# Side chains at a nanobody's interface with RsfS

The target is the ribosomal silencing factor RsfS from Thermotogota.

Target sequence: MRDVLEELRLLLKLMREKEAIDPVVLDMRKTPLPTDYFVIVTANSQIHMGALRDAIVEFFESNGHPLIYFDKGTNYDWLLIDAGDIVVHVFTQRGREFYDLEGLWETTAVRLD

Starting nanobody sequence: QVQLVESGGALVQPGGSLRLSCAASGFTSRIYTDRWYRQAPGKEREWVAYIYNLSGRTSYEDSVKGRFTISRDDARNTVYLQMNSLKPEDTAVYYCAKLELSRRYFLDPSWGQGTQVTVSS

In silico complex, binder last:
């Protein structure tokens, strides 16, 4: 059985190695959404967003964790990787401020350290 | 598809007040935020105020704190911006926006067409 908290730790380590900015994990299990965790990070450019997306996709695939969906584009302020029980959100700084997922879920999600 | 219609923009003297309205139709999500933005001539669009539907919490850009109040009338599906103590620097086109939760955890923004507010002596 896969240990989700250990997988999150390894994912965060990967993202920090790839220079992702201000990573946040939200425990979504008390929300009405059909997922357990959000991972939210900032990229410094759209090129960096694509590089993070590709690394995250490879991380899940190499760990035998099937993906439901991921964005393949390069012209967004927001890329999403849906691994089922983990959803990763990669933003530019502008996109992160505009969409403000952290504010949207602030009363029902639990920020993890 | 969400449609947003702003109203209430006008020419007003410094120190005056206006109330902007944003009527919404066609939205389906129970999870969303309502927002006001403004764009002055030659400048980028900037946020003014947010209201979160789940919590009711409001947030304001520093230059409008204490002067502007965002509110929501759920029965009319209408969002308001009460603007008091207006200054010439508040002159802008004001846009409402609604960001709705969609089926894949995305937020889908919808924008109104804008309403002009002009503050001049």
């Amino acid at each position: 059985m896969r240990d989700v908290l250990e997988e999150l730790r390894l994912l965060l380590k990967l993202m920090r190695e790839k220079e992702a900015i201000d990573p946040v994990v939200l425990d979504m299990r008390k929300t009405p959404l059909p997922t357990d965790y959000f991972v939210i990070v900032t990229a410094n450019s759209q090129i960096h967003m694509g590089a993070l997306r590709d690394a995250i996709v490879e991380f899940f695939e190499s760990n035998g964790h099937p993906l439901i969906y991921f964005d393949k584009g390069t012209n967004y302020d927001w890329l999403l990787i849906d691994a089922g029980d983990i959803v990763v959100h990669v933003f530019t700084q502008r996109g992160r401020e505009f969409y403000d997922l952290e504010g949207l879920w602030e009363t029902t999600a639990v920020r993890l350290d | 598809q969400v449609q947003l219609v702003e109203s209430g923009g006008a020419l007003v003297q410094p120190g005056g007040s206006l109330r902007l309205s944003c009527a919404a139709s066609g939205f389906t999500s129970r999870i969303y935020t309502d927002r006001w933005y403004r764009q002055a001539p030659g400048k980028e669009r900037e946020w003014v105020a947010y209201i979160y539907n789940l919590s009711g919490r409001t947030s304001y850009e520093d230059s409008v704190k204490g002067r502007f109040t965002i509110s929501r009338d759920d029965a009319r599906n209408t969002v308001y911006l009460q603007m008091n103590s207006l200054k010439p620097e508040d002159t802008a086109v004001y846009y409402c926006a609604k960001l709705e939760l969609s089926r894949r955890y995305f937020l889908d923004p919808s924008w109104g067409q804008g309403t002009q507010v002009t503050v001049s002596s």

The site on RsfS spans a helical stretch bearing Phe98, Tyr99, Leu104 and Trp105, strands bearing Phe38, Trp78, Leu80 and Val87, and a loop around Pro34. Acidic residues, including Asp71, Asp100 and Glu106, accompany this largely hydrophobic surface. The nanobody meets it with its three binding loops, CDR1, CDR2 and CDR3, and part of its framework. Numbering runs sequentially along each chain, not by an antibody scheme.

All structures and outcomes here are computed, so every effect on binding is a prediction rather than a measurement.

## Trial 1: Leu101→Asp

Leu101→Asp, in the binder's CDR3, makes the modelled interaction much weaker. The leucine rests against target Trp105, whereas the variant cannot be placed on the target with confidence. A likely reason is that aspartate removes a hydrophobic contact and puts a charge, which prefers water, beside an aromatic ring.

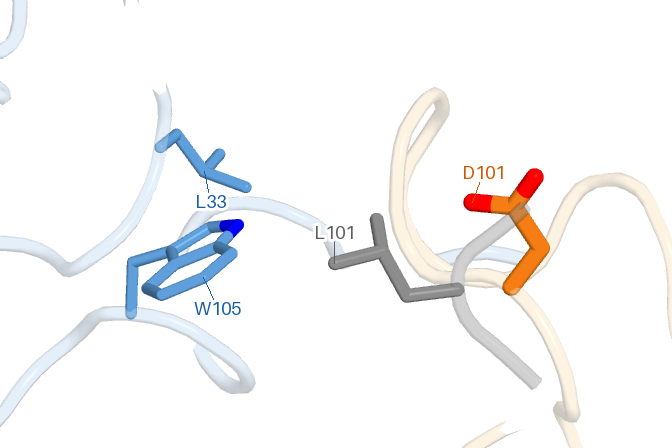
Leu101→Asp is overlaid on the earlier pose, with the old side chain gray, the new one orange, and target Leu33 and Trp105 blue. In every panel, a dashed line is a polar contact in that particular model; only those that persist from model to model count as bonds in the text.

## Trial 2: Tyr52→His

With Tyr52→His in CDR2, predicted binding is sharply reduced. The tyrosine hydrogen-bonds to target Asp100 and lies against Gly103 and Leu104. Histidine may be too short to do both jobs, although the variant yields no reliable pose in which to check this.

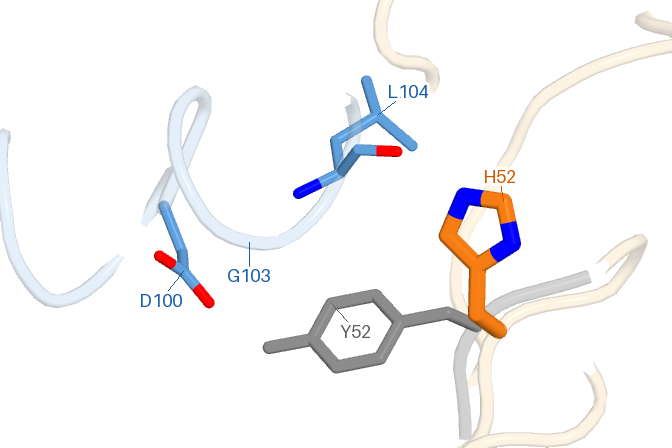
Tyr52→His is superimposed on the earlier pose beside target Asp100, Gly103 and Leu104.

## Trial 3: Tyr105→Asn

The CDR3 substitution Tyr105→Asn ranks far worse than the starting design. The tyrosine nestles among target Leu33, Pro34, Thr35, Phe38 and Val87 and hydrogen-bonds to the Pro34 backbone. The variant's placement is uncertain. Asparagine can form hydrogen bonds, but is probably too small and polar to fill this pocket.

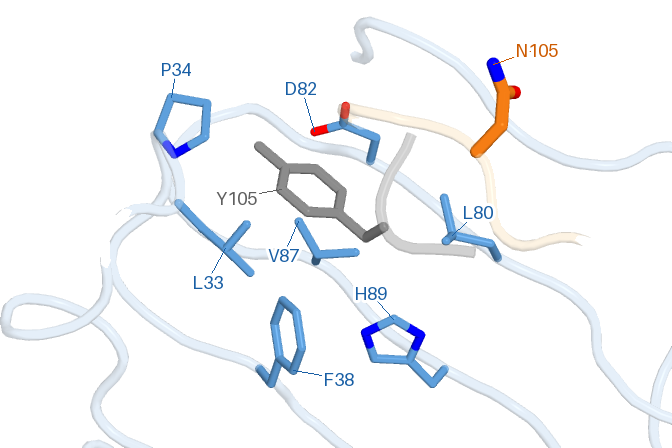
Tyr105→Asn is laid onto the earlier pose among target Leu33, Pro34, Phe38 and Val87.

## Trial 4: Tyr105→Pro

At the same position, Tyr105→Pro brings a large predicted loss. No dependable pose emerges. Proline has neither the aromatic ring nor the hydroxyl with which tyrosine can engage the pocket around target Pro34, and its constrained backbone may also distort CDR3. The starting design remains the best design so far.

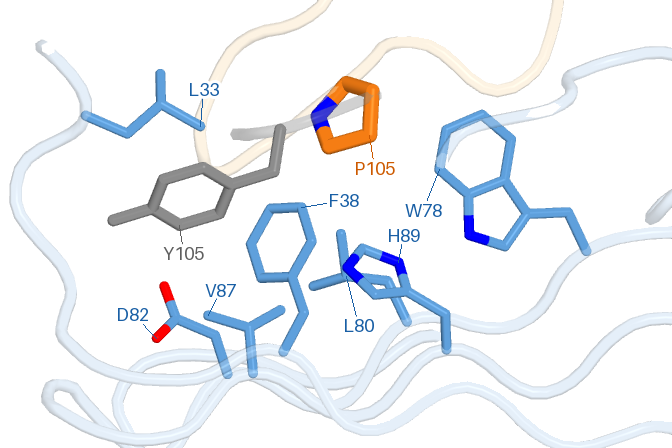
Tyr105→Pro is shown with target Leu33, Phe38, Trp78, Leu80 and Val87.

## Trial 5: Phe106→Lys

The modelled interface improves with Phe106→Lys in CDR3. Phenylalanine contacts target Trp78 and Leu80. Lysine keeps those contacts and adds a salt bridge to Asp71 and a hydrogen bond to the Trp78 backbone, although binder Leu107 loses touch with target Leu101. Lysine seems to suit this boundary between nonpolar and acidic surface because it has a hydrocarbon stem and a charged tip. The substitution is carried forward.

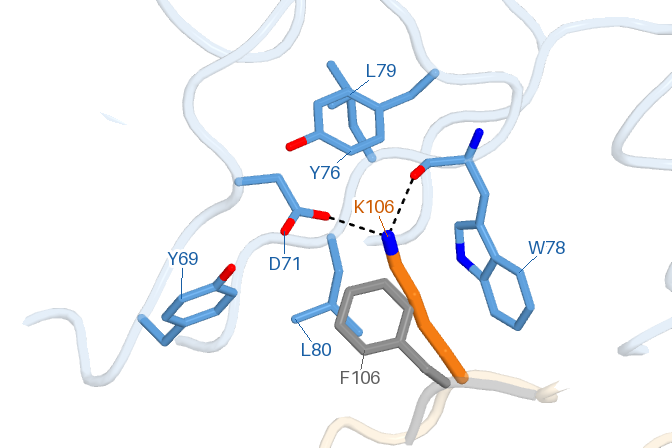
Phe106→Lys appears beside target Tyr69, Asp71, Trp78 and Leu80.

## Trial 6: Tyr52→Leu

Tyr52→Leu in CDR2 ranks worse than the best design so far. Leucine still touches target Gly103, but the hydrogen bond to Asp100 and the contact with Leu104 disappear. Hydrophobic bulk alone apparently cannot replace a flat ring with a polar tip, and the tyrosine stays.

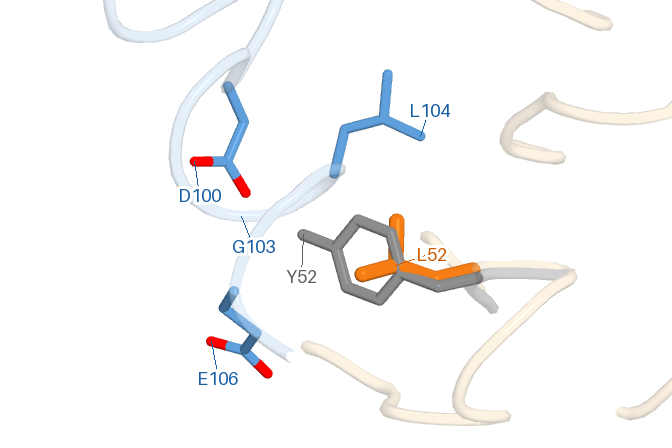
Tyr52→Leu is drawn with target Asp100, Gly103, Leu104 and Glu106.

## Trial 7: Lys106→Trp

After Lys106→Trp in CDR3, the modelled interaction gets weaker. Tryptophan retains contact with target Trp78 and Leu80 and reaches Tyr69, while binder Leu107 regains target Leu101. However, the Asp71 salt bridge and the hydrogen bond to the Trp78 backbone are gone. Lysine outranks both aromatic residues here, suggesting that its polar interactions are worth more than extra packing, and it is retained.

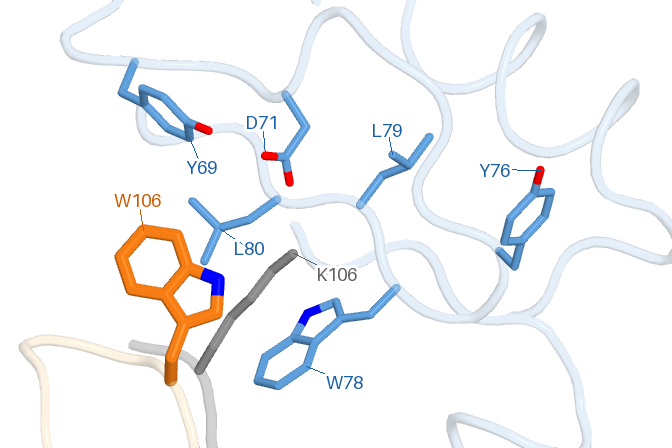
Lys106→Trp is seen against target Tyr69, Asp71, Trp78 and Leu80.

## Trial 8: Arg104→Gly and Lys106→Thr

Together, Arg104→Gly and Lys106→Thr in CDR3 greatly reduce predicted binding. Beforehand, the arginine leans on target Tyr69 and the lysine engages Asp71, Trp78 and Leu80. Afterwards, the binder has no trustworthy placement. Glycine may loosen the loop, and threonine cannot form a salt bridge, but their shares of the loss cannot be separated. Neither is kept.

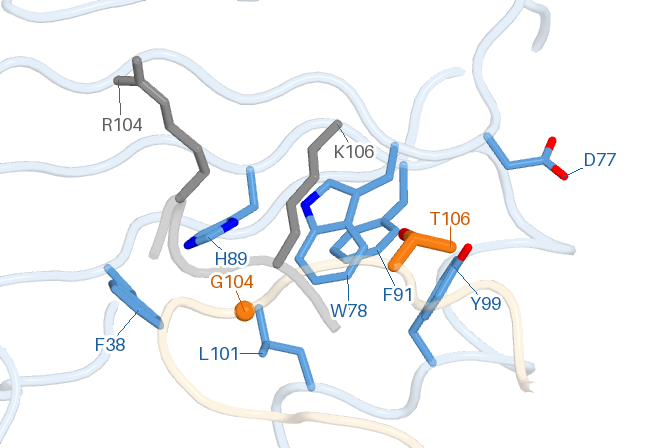
Arg104→Gly and Lys106→Thr are overlaid on the earlier pose with target Phe38, Trp78, His89 and Tyr99.

## Trial 9: Ser55→Thr and Tyr105→Phe

Pairing Ser55→Thr in CDR2 with Tyr105→Phe in CDR3 gives a predicted loss. Threonine touches target Thr107 as serine does. Phenylalanine preserves the ring's pocket contacts but, lacking a hydroxyl, gives up the hydrogen bond to the target's Pro34 backbone. Binder Leu99 also parts from target Phe98. The missing hydrogen bond is a plausible cause, though neither substitution is tested alone, and both are dropped.

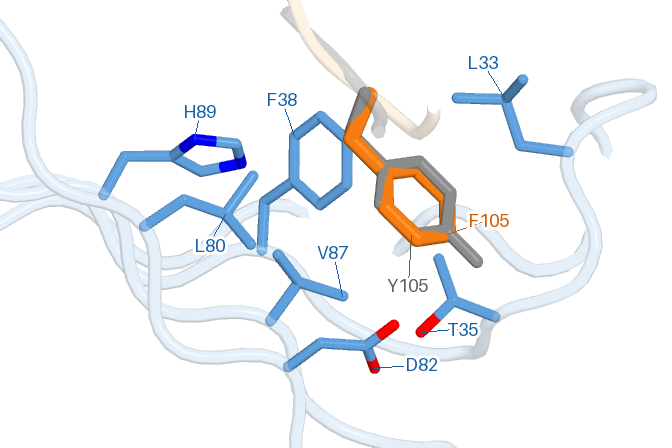
Tyr105→Phe is shown among target Leu33, Thr35, Phe38, Leu80 and Val87.

## Trial 10: Tyr50→Arg

Predicted binding is essentially unchanged by Tyr50→Arg in CDR2. The tyrosine only grazes target Glu97, Phe98 and Asp100, while arginine lies against Asp100 and forms a salt bridge with it. The cost of stripping water from the charges and ordering a flexible side chain may cancel the attraction. The binder keeps Tyr50.

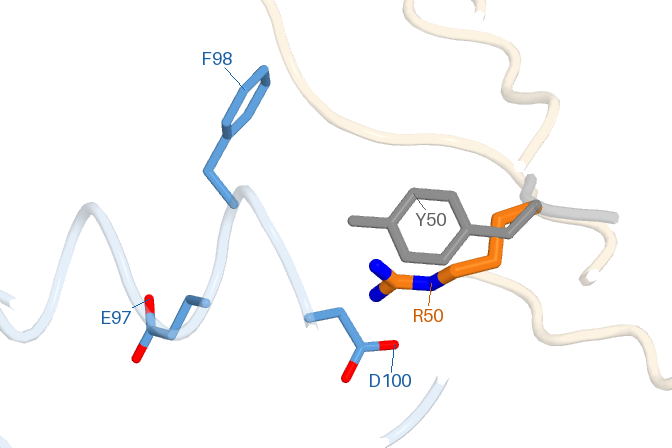
Tyr50→Arg appears near target Glu97, Phe98 and Asp100.

## Trial 11: Tyr105→Ile

The modelled interface deteriorates severely with Tyr105→Ile in CDR3. Tyrosine spans the pocket from target Pro34 to Leu80 and Val87, while the variant's pose is too uncertain to assign contacts. Isoleucine is nonpolar but short and branched, so the pocket probably selects for shape and reach as well as hydrophobicity.

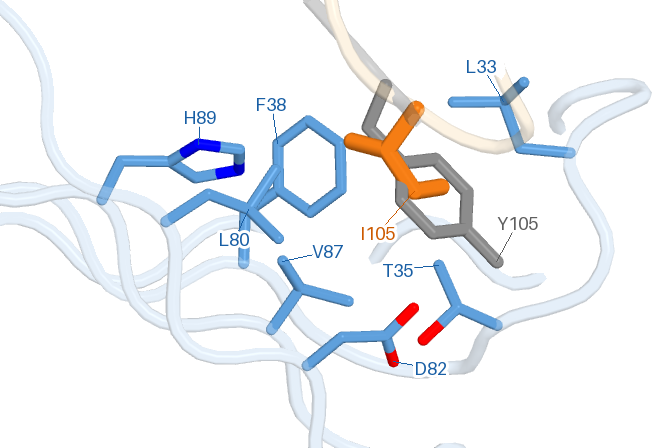
Tyr105→Ile is drawn with target Leu33, Thr35, Phe38, Leu80 and Val87.

## Trial 12: Tyr52→His

Tyr52→His, now made in the binder carrying Lys106, again ranks far worse. This time the new contacts can be read: histidine touches target Leu104 and hydrogen-bonds to its backbone, abandoning tyrosine's links to Asp100 and Gly103. A hydrogen bond to a different partner does not appear to compensate, and the substitution is set aside.

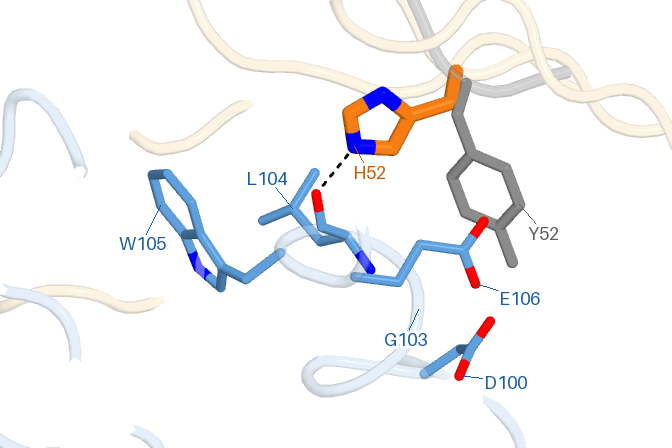
Tyr52→His is shown with target Asp100, Gly103, Leu104, Trp105 and Glu106.

## Trial 13: Tyr32→Ser and Thr33→Ile

With Tyr32→Ser and Thr33→Ile in CDR1, the modelled interaction gets stronger. Binder position 32 only brushes target Leu104 before and after. At position 33, threonine has no lasting contact, whereas isoleucine settles against that leucine. Elsewhere, binder Leu54 gains contact with target Trp105 as binder Leu101 loses it, and framework Tyr37 leaves target Phe98. The isoleucine's hydrophobic contact could explain the result, but the credit belongs to the pair, and both are carried forward.

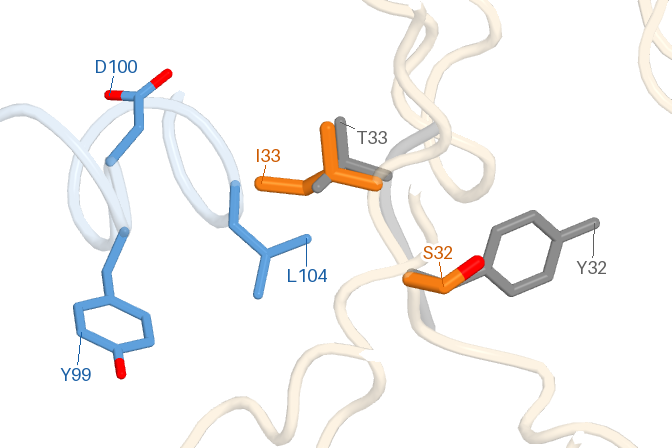
Tyr32→Ser and Thr33→Ile appear with target Tyr99, Asp100 and Leu104.

## Trial 14: Pro109→Val

Pro109→Val in CDR3 yields a predicted gain. Both residues sit against target Phe98, so the direct contact does not explain it. Further away, binder Ser55 gains a hydrogen bond to target Glu106, and binder Leu101 returns to target Trp105. Binder Arg35 loses its hydrogen bond to the target's Tyr99 backbone, and binder Tyr52 loses contact with target Leu104. Releasing proline's backbone constraint may let the interface settle differently. Valine joins the best design so far.

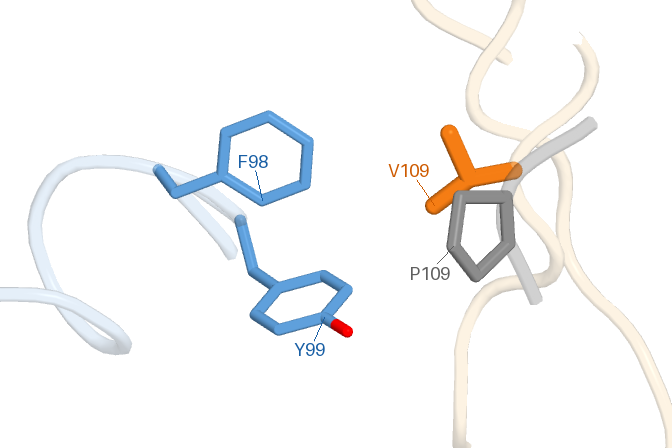
Pro109→Val is seen beside target Phe98 and Tyr99.

## Trial 15: Tyr52→Arg

Tyr52→Arg in CDR2 causes a large predicted loss. Arginine keeps the contact with target Gly103 and replaces tyrosine's hydrogen bond and packing at Asp100 with a salt bridge. Taken with histidine and leucine, this suggests that the position depends on tyrosine's particular combination of ring and hydroxyl, which a complementary charge cannot replace.

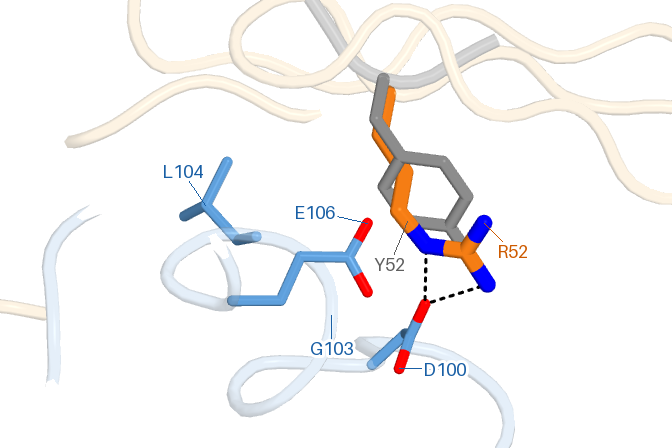
Tyr52→Arg is drawn beside target Asp100, Gly103, Leu104 and Glu106.

## Trial 16: Leu54→Ile

Predicted binding is reduced by Leu54→Ile in CDR2. Either isomer touches target Trp105, but with isoleucine, binder Ser55 loses its hydrogen bond to target Glu106 and binder Leu101 slips off Trp105. Branching closer to the backbone may shift the loop enough to disturb other contacts. Leucine is retained.

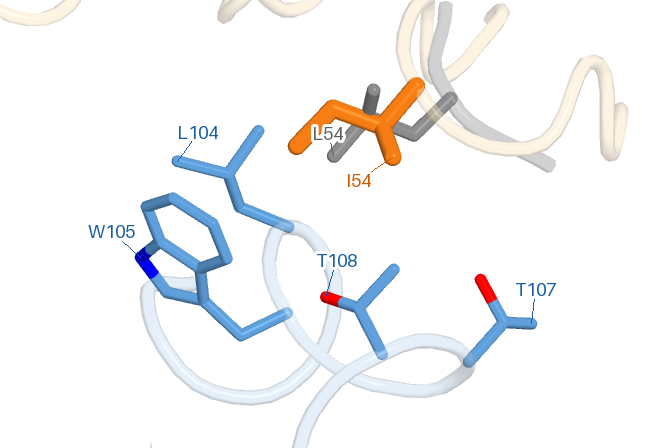
Leu54→Ile is shown with target Leu104, Trp105, Thr107 and Thr108.

## The best design overall

The design from trial 14 ranks highest, and far better than the start. It carries Tyr32→Ser, Thr33→Ile, Phe106→Lys and Pro109→Val, and its interface is predicted with confidence.

Final nanobody sequence: QVQLVESGGALVQPGGSLRLSCAASGFTSRISIDRWYRQAPGKEREWVAYIYNLSGRTSYEDSVKGRFTISRDDARNTVYLQMNSLKPEDTAVYYCAKLELSRRYKLDVSWGQGTQVTVSS

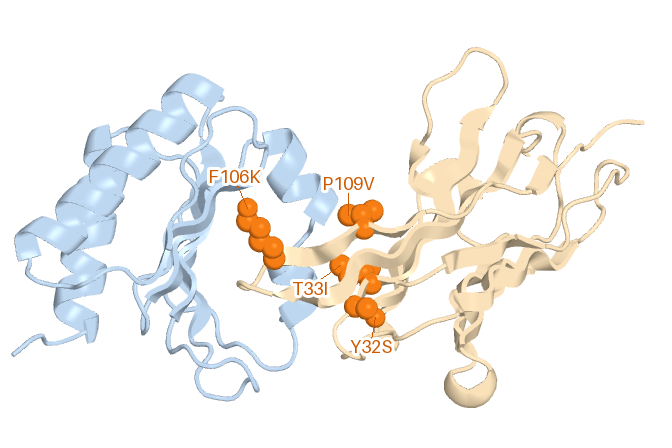
The final complex shows RsfS in pale blue and the nanobody in pale orange, with side chains that differ from the start as orange spheres.

## What RsfS wants from a binder

The predictions favor tyrosine at binder positions 52 and 105, where a ring can pack while a hydroxyl reaches target Asp100 or the Pro34 backbone, respectively. At binder position 106 they favor lysine over aromatic residues, apparently because it both lies along target Trp78 and Leu80 and pairs with Asp71.

Against the target's helical stretch, they favor aliphatic side chains: binder Leu54 and Leu101 on target Trp105, binder Val109 on target Phe98, and binder Ile33, tested only alongside Ser32, on target Leu104. Binder Ile31, Arg35, Arg57, Leu99, Leu107 and Trp111 also support the modelled interface, but are never varied.

The predictions argue against replacing either of those tyrosines, placing aspartate at binder position 101, using isoleucine at 54, or shortening 104 and 106 together. New salt bridges to target Asp100 bring no predicted gain from either position tried. Added charge is favored here only where, as with Lys106, it also preserves the packing already in place.